# Mutating a minibinder against a Vibrio phospholipase

Target, a phospholipase from Vibrio (possibly a single domain): MSKLKELCKELENRFSTKFFVYLPKGYNERDEKWPLIISLHGSGERGTDLELLKKEGMPKLIEEGVEFPFVMVFPQCEKFSAWEPDRIKLLVDEIVDTYHVDQSRLYLTGYSLGGYGTWATAIKYPDLFAAIAPICGFAMLGDVARLSKIPVWTFHGENDEVMPYKFTEEIANIINKNGGNAKFTLYSDTGHNCWDEAYKSEDLYNWFTSYKKH

Starting minibinder: SKVEKLVKLLIKAYMKLKDEEYLDKIKKLVDENIKDKKYNERFDHMIIMIKQFVKYKDEGDDELYEQAKKDVAKMFKEQFGIDPEDLGFKFDDD

A model of the two together, with the target as the first chain:
């Protein structure tokens, strides 16, 4: 039985958004606030069928039986579209209003197109997330110079033929040159699908929870 | 290729006229004609970067515009083999 609950919400009459919600073990048994991860999928999972999200990333791991001590939310982007930062902001607002979420521990991650979405959302809403993990994505270099206050852990595969890793390398360098806190992991024998390695790492989830907004 | 030539024309039309119909045509053309999944995915990135470039051009922040111009030019040359000058980009770099 899948632990991913399907929902659809009209966010401020702007975004009809389908998403999965995962609730951690013990969520309904105690009145406690949980850290939140929003995770953004890549180009291949766009559409109207939420089951596509189970092919990759954290939804795939959950379906394989991995348990996470987070409230987790997996929105779907429409075919032929890209992630809109305002959609993600409004989704966070909906989730924190509906579930027992610790608003000082909001985290954003995504891979490929979702890596772009992670960068773009943090750039527009720099005070929203306690930490972000953009994976094999891209951003305009002029935009990332302003990411001086958000902890970043970004990942890329050295053999990525879709998005050259040097874009992510340059982004991390610019952030750190401007007084930011960007950690960069390059996987030497990995192509575009480096999110497989990144999302299996316990270090990522421990790293997230080491950061809190004030 | 013929697909790449059409994409160049549609990009130039979008940058001049700013009608998103041209971007929609690019998306459809690529989806119908480019079956290599990795190469197809690069066009998603291209469309996003072009939209951001046009946004910065319109907003009048010269520093962001000049950096966006460099970012887009680099993407075209490295990922598509397209000379940025063929799309009307001009650079003063040596």

All structures and binding effects here were computed, and none was measured.

## The target's F80 and V162 loops

The predicted affinity of the first variant, D to N at position 31, came out behind the starting design, which remained the reference. D31, on binder helix 2, had rested against target F80, whereas N31 found no steady partner. Binder E41 also lost touch with target S43.

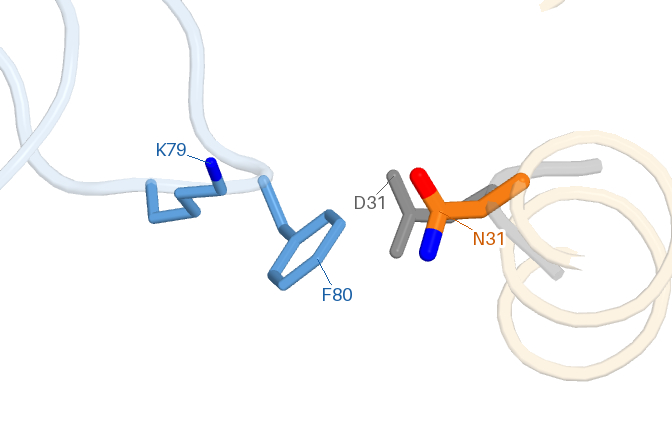
D to N at position 31 near target K79 and F80, with the old side chain in gray, the new one in orange and target residues in blue. Throughout, dashed lines are the polar contacts of just the one model drawn; the description keeps to bonds found in a majority of the models.

With M to Y at position 75, predicted affinity rose, and this variant became the reference. M75, on helix 4, had no lasting target contact. Y75 lay against target M163, P164 and F167 and hydrogen-bonded to the V162 backbone. Tyrosine probably suited the spot by offering a ring for the nonpolar surface and a hydroxyl for the backbone.

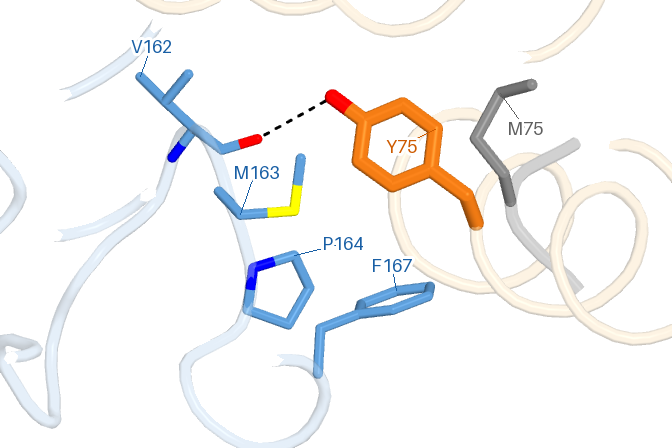
M to Y at position 75, with target V162, M163, P164 and F167.

Modelled binding went down with H to M at position 45, on helix 3. H45 had touched target F138 and M163, while methionine kept M163 but traded F138 for S112. Binder Q79 also lost its hydrogen bonds to the target backbone. A flat ring may have fitted here better than a flexible chain.

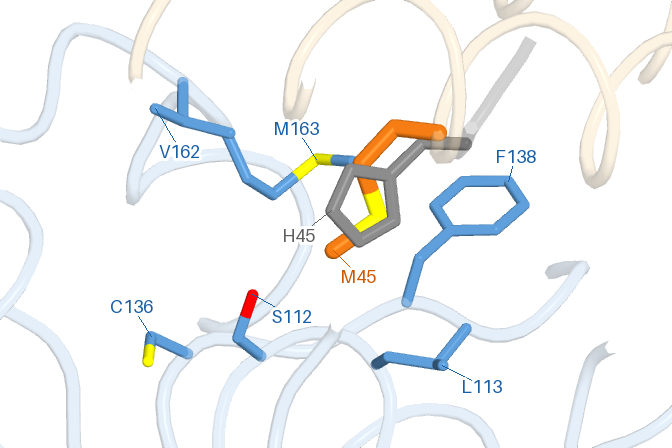
H to M at position 45, with target S112, L113, F138 and M163.

The mutation Q to N at position 79, on helix 4, decreased predicted affinity. N79 still touched target P164 but lacked glutamine's hydrogen bonds to the E161 and V162 backbone. The shorter side chain presumably could not reach.

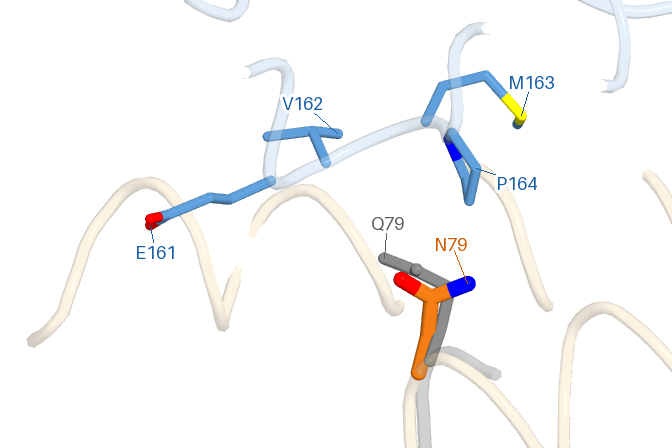
Q to N at position 79, beside target E161 through P164.

## The D143 edge and the S112 region

Next came L to K at position 64, on helix 4, and the predicted hold tightened. Lysine kept leucine's contact with target G142 and added a salt bridge to D143, the likely source of the gain. This variant became the reference, carrying Y75 and K64.

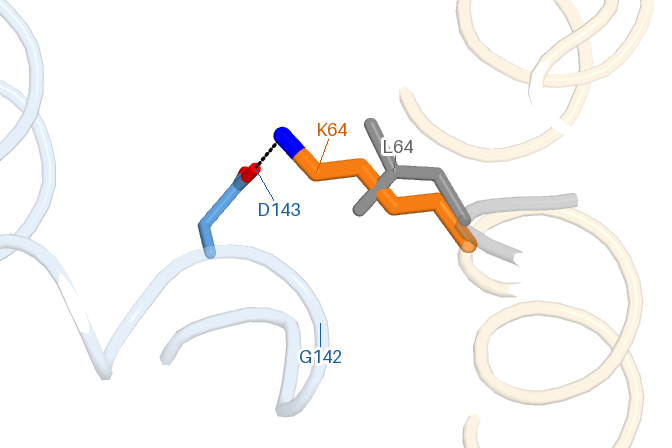
L to K at position 64, with target G142 and D143.

A variant combining E to S at position 41 with K to L at position 64 came out far behind the reference in predicted affinity. E41, on helix 3, had hydrogen-bonded to target S112 and H192 and touched S43 and V162; serine kept only V162. L64 gave up the D143 salt bridge. Leucine had already fared worse than lysine there, so the loss could not be assigned to serine alone.

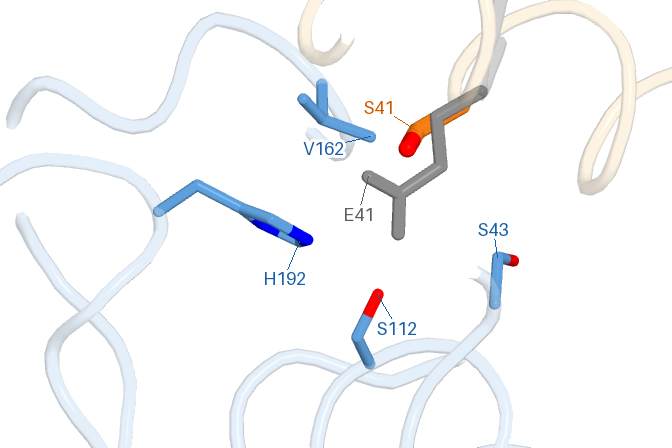
E to S at position 41, with target S43, S112, V162 and H192.

## The P164 patch and a binder loop

With Y to V at position 75 and Q to L at position 79 together, predicted affinity fell sharply. V75 retained only target F167, and L79 only P164. Neither side chain could hydrogen-bond to the target backbone, and binder helix 2 also lost contacts with target F80. The mutations' separate shares were unresolved.

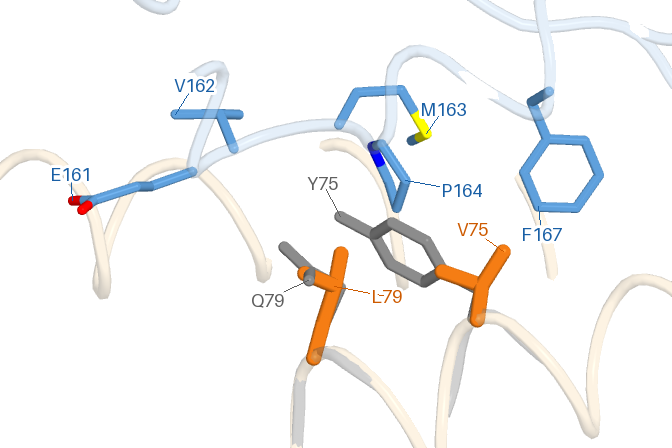
Y to V at position 75 and Q to L at position 79, with target E161 through P164 and F167.

Computed binding went down a long way with K to P at position 18. Neither residue in this binder loop had a steady target contact, yet binder Q79 lost its bond to the target V162 backbone. Proline may have distorted the fold, though the contacts did not establish a cause.

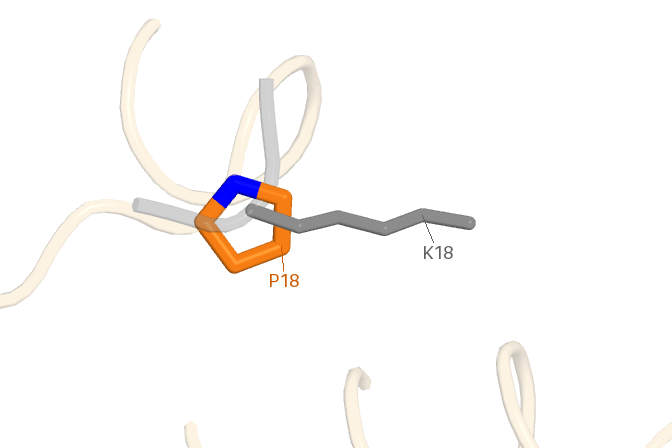
K to P at position 18, with no target residue close enough to draw.

## Facing M140 and F167

The mutation A to L at position 68, on helix 4, greatly decreased predicted affinity. Alanine had only grazed target M140. Leucine made fuller contact, but binder Y56 lost M140 and binder M49 lost target F167, suggesting that the extra bulk displaced its neighbours.

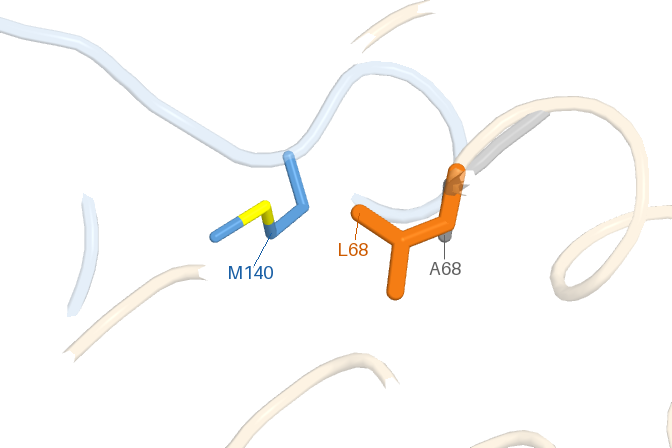
A to L at position 68, with target M140.

For V to Y at position 72, also on helix 4, the predicted hold was looser. Valine had just brushed target M140, whereas tyrosine met M140 and F167 and hydrogen-bonded to the A139 and L141 backbone. However, binder M49 lost F167 and binder K64 lost target G142. Accommodating the ring apparently cost more than it returned.

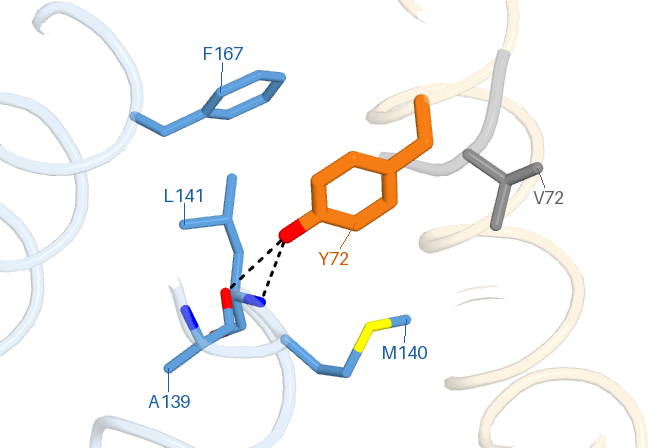
V to Y at position 72, with target A139, M140, L141 and F167.

The variant with K to R at position 74 came out about even in predicted affinity and was not kept. On helix 4, arginine preserved lysine's contact with target F167 and added a salt bridge to E170. Exposed ion pairs often gain little over contact with water, which may have applied here.

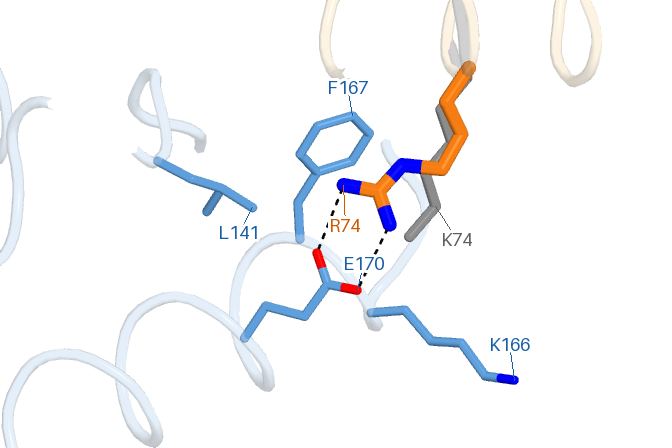
K to R at position 74, with target L141, K166, F167 and E170.

## The E161 backbone and helix 3

With Q to R at position 79, predicted affinity held about level, and Q79 stayed. Arginine still touched target P164 and hydrogen-bonded to the backbone of D160 and E161 instead of E161 and V162, although helix 2 lost contacts with target F80. Taken with asparagine and leucine, this suggested that the position needed a long hydrogen-bond donor.

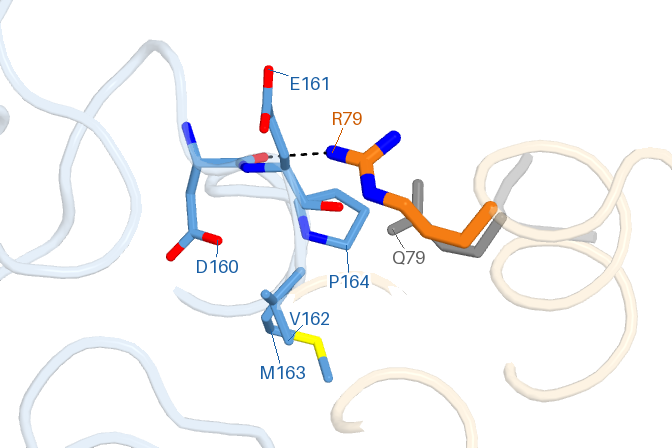
Q to R at position 79, beside target D160 through P164.

Modelled binding dropped steeply with I to A at position 47. Neither residue contacted the target steadily, but binder K38 lost target V162 and binder E41 lost target S43. Isoleucine may have supported helix 3 within the binder, an effect that interface contacts could not confirm.

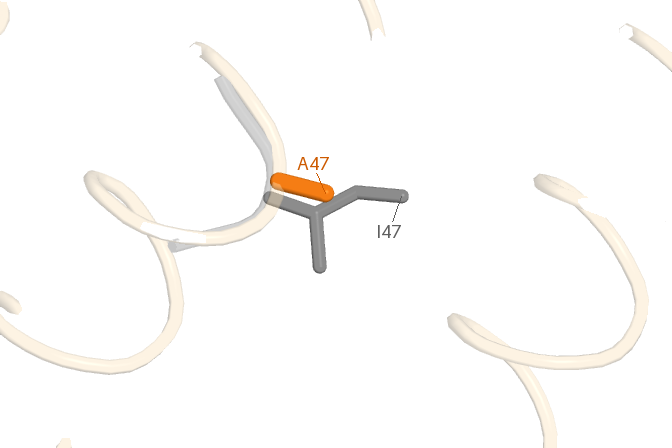
I to A at position 47, with no target residue near enough to show.

## The surface from Y116 to L141

The mutation A to V at position 68 greatly reduced predicted affinity. Like leucine, valine pressed against target M140, and this time binder K27 and D31 lost contacts with target F80. Even a modest increase over alanine seemed enough to shift the binder's seating.

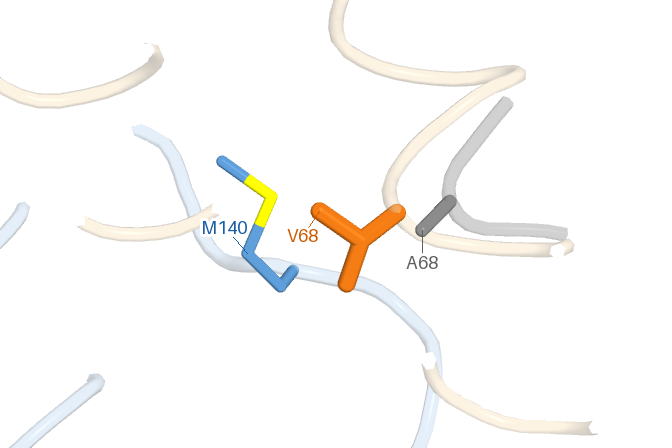
A to V at position 68, with target M140.

With M to W at position 49, on helix 3, the predicted hold loosened. Tryptophan kept methionine's contacts with target F138 and F167 and added M140, but binder D31 lost target F80 and binder K64 lost target G142. The rigid ring was perhaps too large for the space.

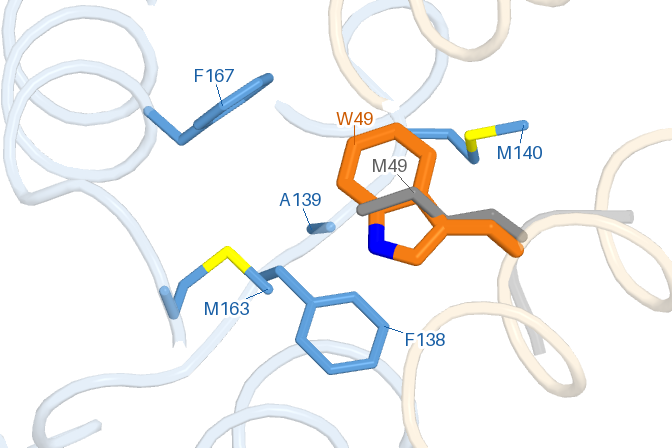
M to W at position 49, with target F138, A139, M140, M163 and F167.

The variant pairing Q to Y at position 52 with D to Q at position 71 came out ahead in predicted affinity and became the reference. On helix 3, Y52 kept the contact with target M140 and gained ring contact and a hydrogen bond with Y116. On helix 4, Q71 kept aspartate's contacts with target M140 and L141, including the L141 backbone bond, and added F167 and a bond to the A139 backbone. Both plausibly helped, but neither was tested alone.

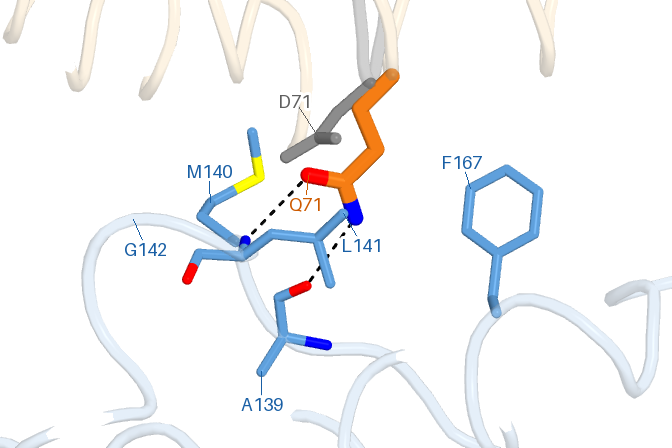
D to Q at position 71, with target A139 through G142 and F167.

## The S112 region and the F167 edge

With E to Q at position 41, predicted affinity held roughly steady, and E41 stayed. Glutamine kept only target V162, losing S43 and the hydrogen bonds to S112 and H192. Those bonds evidently added little net benefit, perhaps because burying a charge offset them.

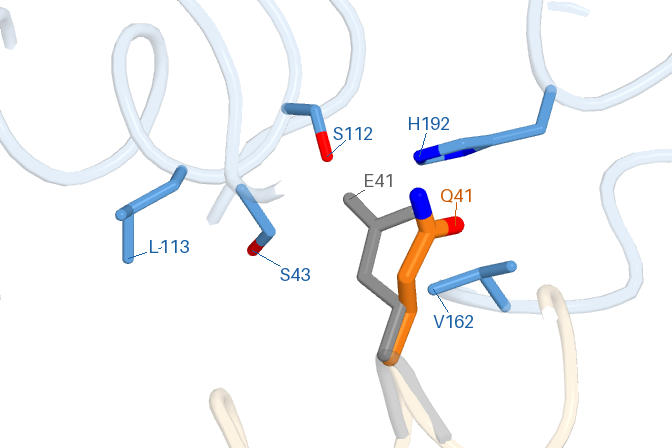
E to Q at position 41, with target S43, S112, L113, V162 and H192.

Computed binding stayed about the same with K to G at position 74, which was not kept. K74 no longer had a steady target contact in this reference, and glycine had none either, while binder E78 picked up target P164. Together with the arginine result, this marked the position as tolerant.

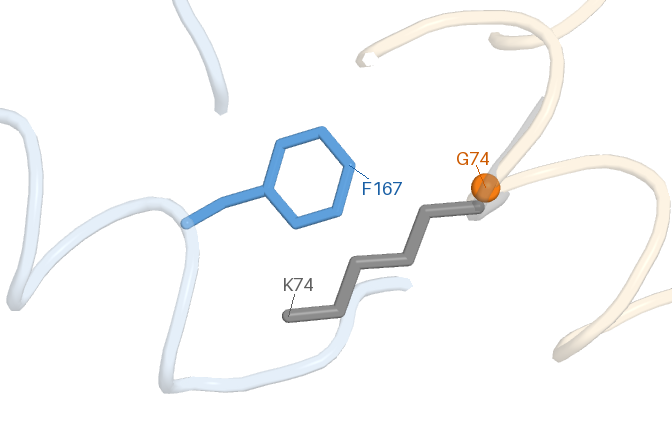
K to G at position 74, with target F167.

## The whole interface

The best design carried Y52, K64, Q71 and Y75. Its predicted binding was far better than that of the start, and its interface was modelled with confidence.

Final sequence: SKVEKLVKLLIKAYMKLKDEEYLDKIKKLVDENIKDKKYNERFDHMIIMIKYFVKYKDEGDDEKYEQAKKQVAKYFKEQFGIDPEDLGFKFDDD

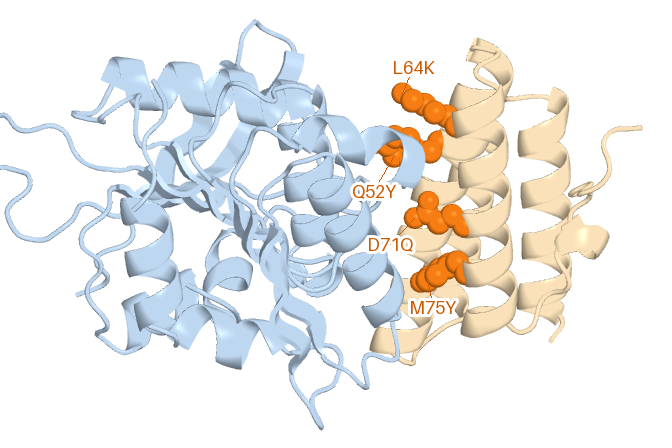
The final complex, with the target in pale blue, the binder in pale orange and side chains that differ from the start as orange spheres.

The predictions favored covering the target's nonpolar F138, M140, M163 and F167 surface with well-fitted side chains. Binder H45 beat methionine and M49 beat tryptophan, while I48 and Y56 also covered this surface but were never varied. Around it, the models preferred residues that combined surface contact with hydrogen bonding: tyrosine at 75 and a long donor at 79 for the target's E161 to P164 loop, and, as a pair, Y52 facing target Y116 and Q71 facing the target's A139 to L141 backbone. At the edges, they favored lysine at 64 opposite target D143 and aspartate at 31 beside target K79 and F80. Binder position 41 accepted glutamate or glutamine, and 74 accepted everything tried.

The changes to avoid, by these predictions, were extra bulk at binder positions 49, 68 and 72, a shorter side chain at 79, proline at 18 and trimming I47 to alanine. A new contact was no guarantee of better predicted binding, particularly when established ones were lost elsewhere.